# Mutating a minibinder against a Phytophthora cyclophilin-type protein

The target is a PPIase cyclophilin-type domain-containing protein from Phytophthora.

Target sequence, possibly a single domain of the protein: MECCELVGLMGDVAYQRCRLLLQELRKLHPIFVSPLEGMMEVEYLEYLQNQQEKIPKSKRAELQRTTRPIILLLDSSNDMLDGEDELLDFAMERTQLSRNELLAAAAFGDVPVVVEGSDSARKDYGEKLALAEETLETKAEEAAQQTLTRYREVSGHLYAFLVFEVDGVALPRVELELFHGVCPKTCKNFLALCEHKCVVAGFKLVM

Starting binder: MELLIELIIEFLKWFIKWLKEDDDDDDDDDIYLVIIRLPDGTFKQVYLDANGNETPKDPSKPKPPIVAYVNS

Predicted structure:
Amino acid sequence: MECCELVGLMGDVAYQRCRLLLQELRKLHPIFVSPLEGMMEVEYLEYLQNQQEKIPKSKRAELQRTTRPIILLLDSSNDMLDGEDELLDFAMERTQLSRNELLAAAAFGDVPVVVEGSDSARKDYGEKLALAEETLETKAEEAAQQTLTRYREVSGHLYAFLVFEVDGVALPRVELELFHGVCPKTCKNFLALCEHKCVVAGFKLVM
Amino acid sequence: MELLIELIIEFLKWFIKWLKEDDDDDDDDDIYLVIIRLPDGTFKQVYLDANGNETPKDPSKPKPPIVAYVNS
């Protein structure tokens, strides 16, 4: 029985697409998949650094930039699947399903059936294949948003943003995740300031 | 890009220094770690002391607690 671990960002559509594919793959092929919770960015970066035996150093730099999901094959030395395309190739080899059939399985929760002799079944099959990509994308977007929202509600971390202004020109927005459990007084004080002074938090910085 | 990163670091120095001035914690040798994701997708680790000053990484010591993640 093959064993794997899916690694990626919980709020990332690409991660959620791979998760949905793996959920369908394990119904069709004897494979154990580790718990599929996903990670926040800091956890992902630390994970990449700690997995030096399975993830080559040069690949780690690329994965940091793209944050693509990966699948680590736990029974194979230094084997990994880099992203959805490699996962689909892996699944095609093991299930005898086409790429579009696998996408449809992830999108609809069921492998579409090729039924000879039935015009209505053949039409349904073709419609599921035609809608698979869009349906999967929407499903993954919803899963990413729901997962991230649930995590943020229970994480104990605080989330804010800054907009710096130089000579009357606003710079790009900067997102913050504050680790409240480490510095609770500072996080509480900063949050109180944010509640009274929204998008101009950067206005308080000395330039 | 370098201007934005400089502003983020100055904010973090101010933020940490302000925190320590308000906190009666007597451990003045605390080191804090901030992770900044740069616009090119790479990461910068910033080690800050209790006064908000940037310090070099000390590999002989345990990794300091991460107090913030910044996505720029």
């Amino acid at each position: 029985m093959e064993c794997c671990e899916l690694v990626g960002l919980m709020g990332d559509v690409a991660y959620q697409r791979c998760r949905l594919l793996l959920q369908e793959l394990r119904k069709l092929h004897p494979i154990f998949v580790s718990p599929l919770e996903g990670m926040m960015e800091v956890e992902y970066l630390e994970y990449l650094q700690n997995q030096q035996e399975k993830i080559p150093k040069s690949k780690r730099a690329e994965l940091q930039r793209t944050t693509r999901p990966i699948i680590l094959l736990l029974d194979s030395s230094n084997d990994m699947l880099d992203g959805e395309d490699e996962l689909l190739d892996f699944a095609m080899e093991r299930t005898q399903l086409s790429r579009n059939e696998l996408l449809a399985a992830a999108a609809f929760g069921d492998v579409p059936v090729v039924v000879e002799g039935s015009d209505s079944a053949r039409k349904d099959y073709g419609e599921k294949l035609a809608l698979a990509e869009e349906t999967l994308e929407t499903k993954a977007e919803e899963a990413a948003q729901q997962t991230l929202t649930r995590y943020r509600e229970v994480s104990g971390h605080l989330y804010a943003f800054l907009v710096f202004e130089v000579d009357g020109v606003a710079l790009p927005r900067v997102e913050l995740e504050l680790f409240h459990g480490v510095c609770p007084k500072t996080c509480k004080n900063f949050l109180a300031l944010c509640e009274h002074k929204c998008v101009v938090a950067g206005f308080k910085l000395v330039m | 890009m370098e201007l934005l990163i400089e502003l983020i670091i100055e904010f973090l120095k101010w933020f940490i220094k302000w925190l320590k001035e308000d906190d009666d914690d007597d451990d003045d040798d605390d080191i804090y770690l901030v992770i900044i994701r740069l616009p090119d997708g790479t990461f910068k680790q910033v080690y800050l002391d209790a006064n908000g000053n940037e310090t070099p990484k000390d590999p002989s010591k345990p990794k300091p607690p991460i107090v913030a993640y910044v996505n720029s």

Every structure and outcome here is a computational prediction, and none has been checked by experiment.

## Pro65→Leu and Ile66→Val

With Pro65→Leu and Ile66→Val, the binder comes out ahead of the starting design in the prediction. Its loop residue Pro65 has no steady contact, whereas Leu65 rests against target Cys183 and Thr186 and forms a backbone hydrogen bond with target Phe179. In the adjoining strand, Ile66 touches target Phe179, while the smaller Val66 sits against target Leu176 and Leu178.

The pose shifts, and the salt bridge from binder Lys63 to target Glu46 is among the contacts lost. Leucine has the backbone NH that proline lacks, which may help the strands pair, but neither mutation is tested alone. This mutant becomes the baseline.

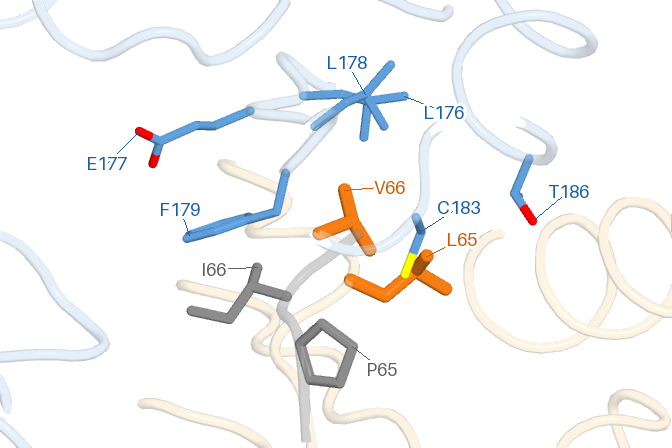
Pro65→Leu and Ile66→Val near target Leu176, Leu178, Phe179, Cys183 and Thr186, with the old binder laid onto the new pose, old side chains gray, new ones orange and target residues blue. These views use one predicted model apiece and draw its polar contacts as dashes; the text counts only contacts that most of the models share.

## Phe43→Leu, Pro62→Tyr and Tyr69→Arg

The prediction puts Phe43→Leu, Pro62→Tyr and Tyr69→Arg together ahead of the baseline. On the binder's fourth strand, Tyr69 hydrogen-bonds to target Glu41 and Glu177, and Arg69 meets the same acids with salt bridges. Tyr62 reaches from a loop to hydrogen-bond with target Glu46, where proline has no lasting contact. In the second strand, Leu43 keeps phenylalanine's packing against target Glu41, Leu45 and Thr67 and its backbone bond to Arg65, but lets go of Tyr44.

A better polar match to this acidic surface plausibly contributes. All three mutations are carried forward.

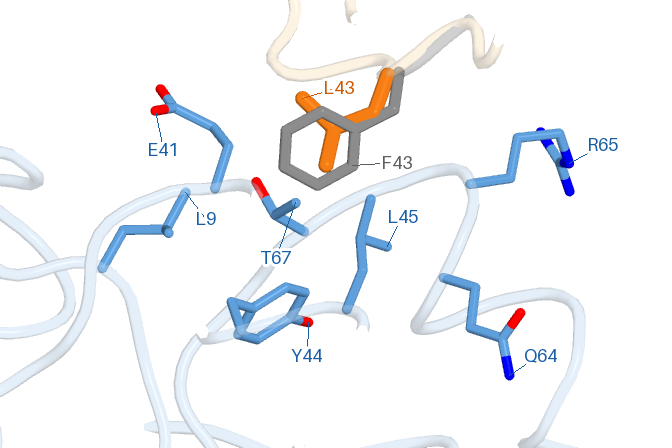
Phe43→Leu among target Glu41, Tyr44, Leu45, Arg65 and Thr67.

## Lys63→Arg, Val66→Tyr and Arg69→Lys

The mutant carrying Lys63→Arg, Val66→Tyr and Arg69→Lys comes out far behind in the prediction. Binder loop position 63 touches target Val182 either way. Tyr66 retains target Leu178 but loses Leu176, and Lys69, although still positive, makes neither of arginine's salt bridges.

Tyrosine may be too bulky for the site that valine occupies, and lysine may span the acids less well than arginine's broad guanidinium group. Their shares of the loss cannot be separated. The baseline stays.

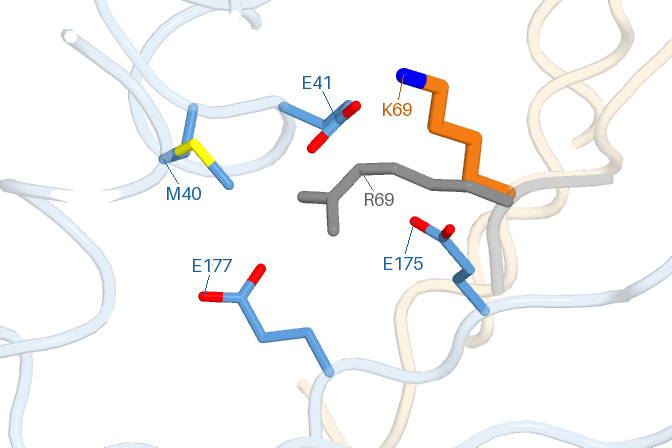
Arg69→Lys beside target Met40, Glu41, Glu175 and Glu177.

## Asp24→Asn, Leu65→Tyr and Arg69→His

Combining Asp24→Asn, Leu65→Tyr and Arg69→His leaves the prediction about level. Binder loop position 24 has no steady contact in either form. Tyr65 keeps the backbone bond to target Phe179, while its side chain moves from target Cys183 and Thr186 to Val182. His69 replaces the salt bridges with packing and a hydrogen bond to target Glu41.

Arginine's salt bridges therefore seem replaceable, at least in this combination. The mutations are not kept.

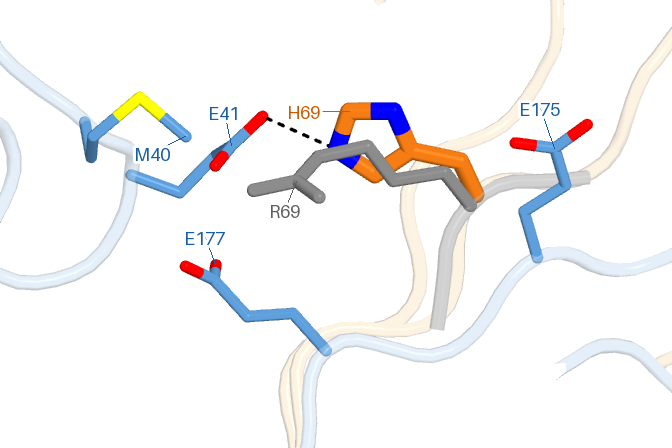
Arg69→His beside target Met40, Glu41, Glu175 and Glu177.

## Val67→Ser and Asn71→Ser

Val67→Ser with Asn71→Ser falls behind the baseline in the prediction. Both binder positions keep their backbone bonds to the target. Ser67, in the fourth strand, still touches target Phe179 but loses valine's packing against Glu41, and Ser71, just past the strand, loses asparagine's contacts with target Glu175.

The salt bridges from binder Arg37 to target Glu41 and from binder Arg69 to target Glu177 also disappear. Valine favors strand geometry, so it may help hold this region in place. The mutant is dropped.

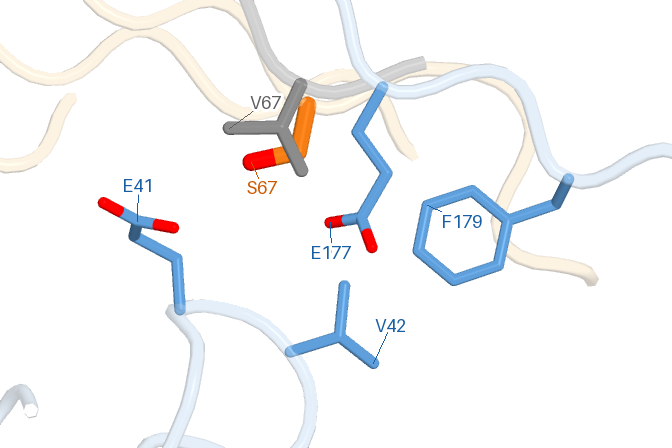
Val67→Ser with target Glu41, Val42, Glu177 and Phe179.

## Ile35→Val, Tyr62→Gly and Val67→Ala

Together, Ile35→Val, Tyr62→Gly and Val67→Ala come out behind in the prediction. In the binder's first strand, Ile35 covers target Glu41, Val42 and Leu45, whereas Val35 reaches only Leu45. Gly62 gives up the hydrogen bond to target Glu46. Ala67 keeps its backbone pairing but no longer lies against target Glu41 or Phe179.

Each mutation trims a contacting side chain, so the cost may be shared. The result fits a preference for valine at 67 without isolating it, and the baseline stands.

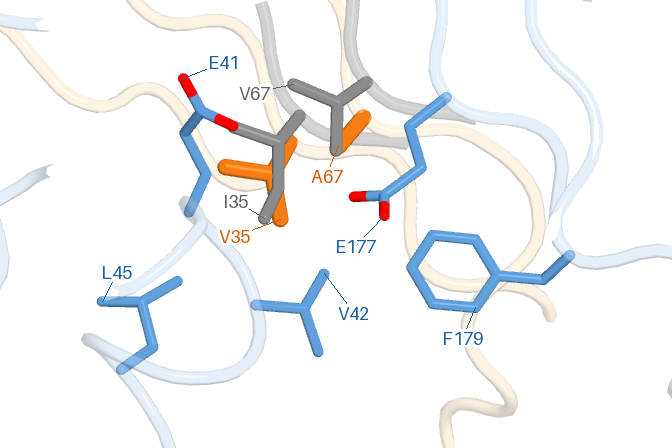
Val67→Ala and Ile35→Val near target Glu41, Val42, Leu45 and Phe179.

## Arg37→Tyr and Gly41→His

The prediction is essentially unchanged by the binder strand mutations Arg37→Tyr and Gly41→His. Arg37 forms salt bridges with target Asp12 and Glu41. Tyr37 instead lies against target Leu9, Asp12 and Glu41 and hydrogen-bonds to Asp12 and Thr67. Binder His41 preserves glycine's backbone pairing with target Thr67, though a further hydrogen bond to that residue goes.

The new packing and hydrogen bonding may offset the lost charge pairing. Neither mutation is retained.

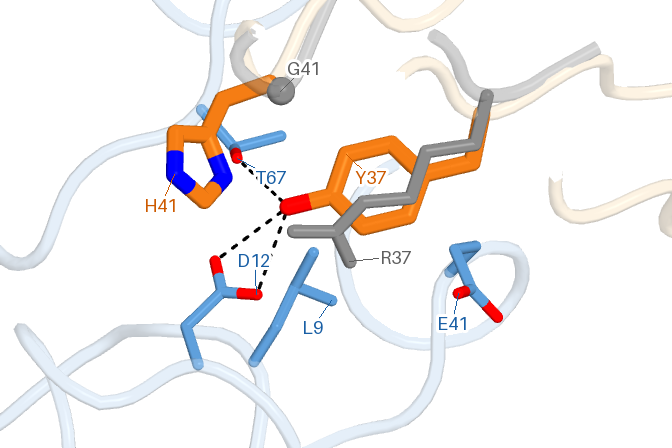
Arg37→Tyr and Gly41→His with target Leu9, Asp12, Glu41 and Thr67.

## Asp24→Asn and Ile35→Gln

Asp24→Asn paired with Ile35→Gln roughly ties with the baseline in the prediction. Binder position 24 again has no steady partner. Gln35 loses isoleucine's contact with target Leu45, but still covers target Glu41 and Val42 and adds hydrogen bonds to their backbone. Binder Leu33 picks up the Leu45 contact.

A polar side chain seems acceptable here if it is long enough to pack. The baseline is unchanged.

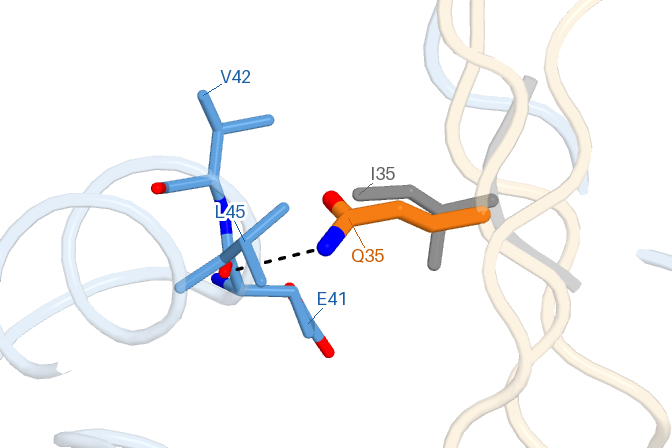
Ile35→Gln next to target Glu41, Val42 and Leu45.

## Asp23→Asn

On its own, Asp23→Asn comes out about even in the prediction. Asp23, in the binder's acidic loop, only grazes target Lys185, and Asn23 has no persistent contact. The charge at this position appears to matter little in the current baseline, which stays in place.

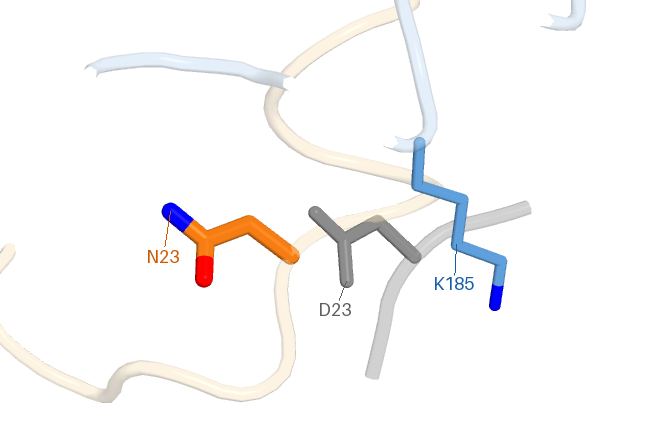
Asp23→Asn near target Lys185.

## Trp18→Gln and Leu19→Asp

Introducing Trp18→Gln and Leu19→Asp makes no clear difference to the prediction. Both sit late in the binder's helix. Trp18 rests on target Asn189 and Leu193, while Gln18 finds no steady partner. Leu19 touches target Thr186 and Asn189, whereas Asp19 contacts target Lys185 and Thr186 and hydrogen-bonds to the threonine.

Polar bonds at this edge of the site may compensate for the lost hydrophobic packing. The mutant is set aside.

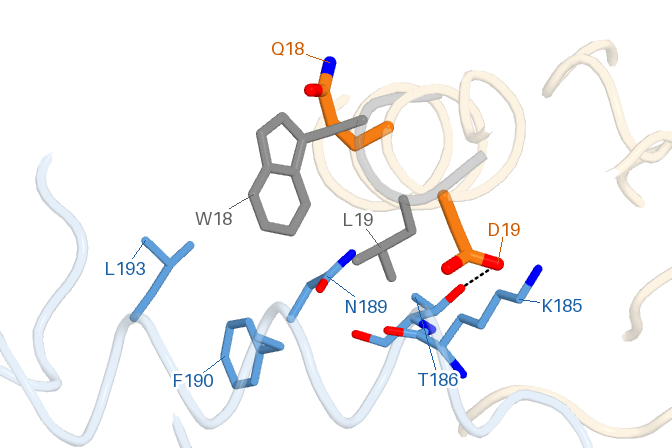
Trp18→Gln and Leu19→Asp with target Lys185, Thr186, Asn189, Phe190 and Leu193.

## Phe15→Ile

The Phe15→Ile mutant runs level with the baseline in the prediction. The ring of Phe15 extends from the binder's helix onto target Thr186 and Phe190, while Ile15 only brushes target Thr186 and Leu193. Target Lys185 gains packing from binder Leu19 and a salt bridge from binder Asp25, which might balance that loss. Phe15 is kept.

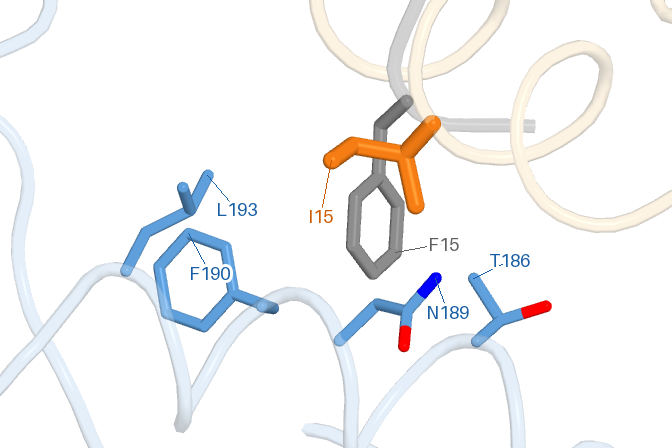
Phe15→Ile facing target Thr186, Asn189, Phe190 and Leu193.

## Leu7→Val, Phe11→Leu and Val66→Ile

With Leu7→Val, Phe11→Leu and Val66→Ile, the binder comes out behind in the prediction. Helix position 7 touches target Phe164 as either residue. Phe11 spans a hydrophobic patch of target Leu162, Phe164 and Phe190, of which Leu11 reaches only Phe164. Ile66 keeps target Leu178 but loses Leu176, as Tyr66 does.

Poorer coverage of the patch and extra bulk at 66 are both plausible causes. None of the mutations is carried forward.

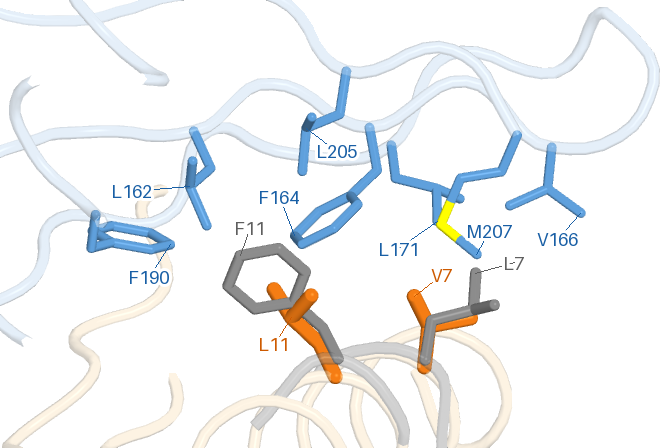
Phe11→Leu and Leu7→Val among target Leu162, Phe164, Val166 and Phe190.

## Asp26→Val

Asp26→Val moves the binder ahead in the prediction. Neither residue at this loop position makes steady contact with the target, so direct contacts do not explain the gain. Elsewhere, binder Phe11, Phe15 and Trp18 gain packing against target Leu176, Cys183 and Phe190, respectively, while binder Val66 loses Leu176.

Removing a charge from a run of aspartates may alter the loop and let the helix settle differently. This mutant becomes the baseline.

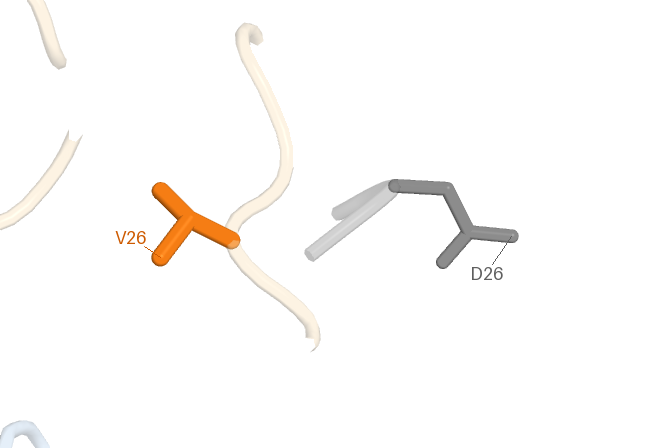
Asp26→Val with the old binder laid onto the new pose and no target residue close enough to draw.

## Phe11→Ile and Pro64→Glu

The prediction places Phe11→Ile with Pro64→Glu behind the baseline. Ile11 keeps target Phe190 and picks up Phe164, but loses the ring's contacts with Leu162 and Leu176. In the binder loop, Glu64 lies against target Val42 and Phe179 as proline does, while bringing a negative charge close to target Glu46.

Charge repulsion, a less complete fit to the hydrophobic patch, or both could account for the result. The mutant is discarded.

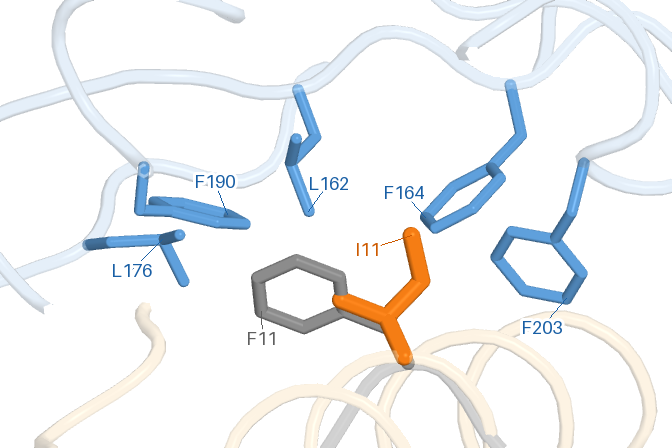
Phe11→Ile among target Leu162, Phe164, Leu176, Phe190 and Phe203.

## Asp22→Ser and Asp23→Gln

Asp22→Ser and Asp23→Gln together hold about even in the prediction. At the end of the binder's helix, Ser22 hydrogen-bonds to target Thr186, where Asp22 bonds to Asn189. In this baseline Asp23 engages target Cys183, Lys185 and Thr186, whereas Gln23 only skims Lys185.

Binder Asp24 takes over some of those contacts while losing its salt bridge to target Lys185, which suggests an adaptable loop. The baseline is retained.

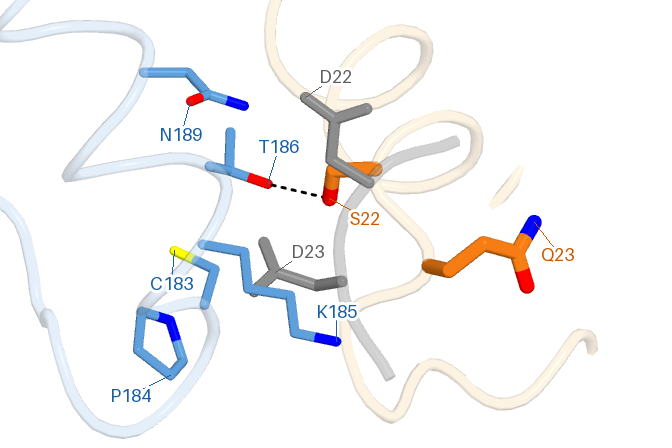
Asp22→Ser and Asp23→Gln near target Cys183, Lys185, Thr186 and Asn189.

## Asn71→Leu

Asn71→Leu comes out on a par with the baseline in the prediction. Near the binder's C-terminus, Leu71 keeps the backbone bond and packing with target Arg173, and exchanges asparagine's contacts with target Glu175 for packing against Phe161. Binder Arg69 gains a salt bridge to target Glu175, possibly making up for the lost hydrogen bond. The mutation is not adopted.

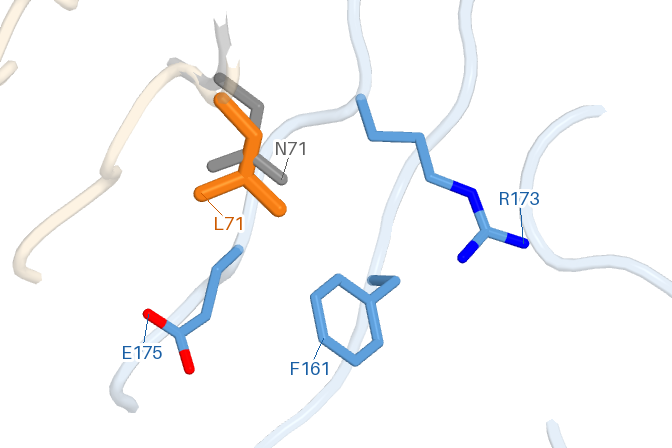
Asn71→Leu beside target Phe161, Arg173 and Glu175.

## The resulting design and what the predictions favor

The best design carries Asp26→Val, Phe43→Leu, Pro62→Tyr, Pro65→Leu, Ile66→Val and Tyr69→Arg. It comes out far ahead of the starting binder in the prediction, with a confidently modelled interface.

Final binder: MELLIELIIEFLKWFIKWLKEDDDDVDDDDIYLVIIRLPDGTLKQVYLDANGNETPKDPSKYKPLVVARVNS

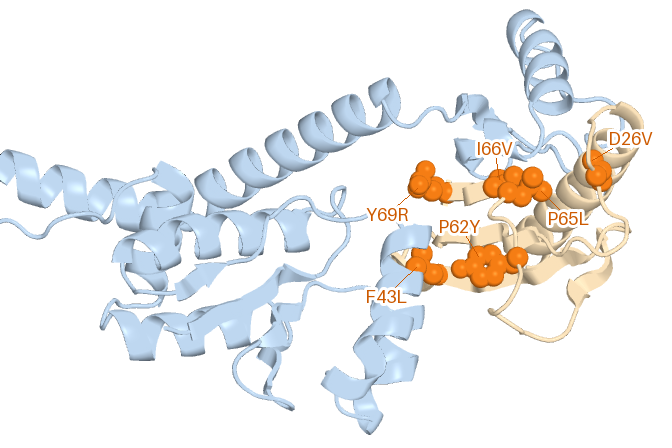
The whole final complex, with the target pale blue, the binder pale orange and side chains that differ from the start as orange spheres.

The predictions favor a binder whose positions 65, 67, 69 and 71 pair through the backbone with target Phe179, Glu177, Glu175 and Arg173. Along this stretch they lean toward a non-proline residue at 65 and valine at 66 and 67. Facing the target's acids, they favor side chains that form salt bridges or hydrogen bonds: arginine or histidine at 69, arginine or tyrosine at 37, and tyrosine at 62. Binder Ile35 and Leu43 supply packing around target Glu41 and Leu45, with glutamine tolerated at 35.

They also favor a hydrophobic helix face, with binder Leu4 and Leu7 on target Phe164 and an aromatic Phe11 reaching target Leu162, Leu176 and Phe190. Binder positions 15, 18, 19, 22 to 24 and 71 accept some substitution, and valine is preferred to aspartate at 26 despite having no steady contact.

The changes to avoid are an aliphatic residue at 11, a larger residue at 66, serine or alanine at 67, lysine at 69, and an acid at 64 near target Glu46. Each appears only alongside other mutations, so its individual predicted cost remains an inference.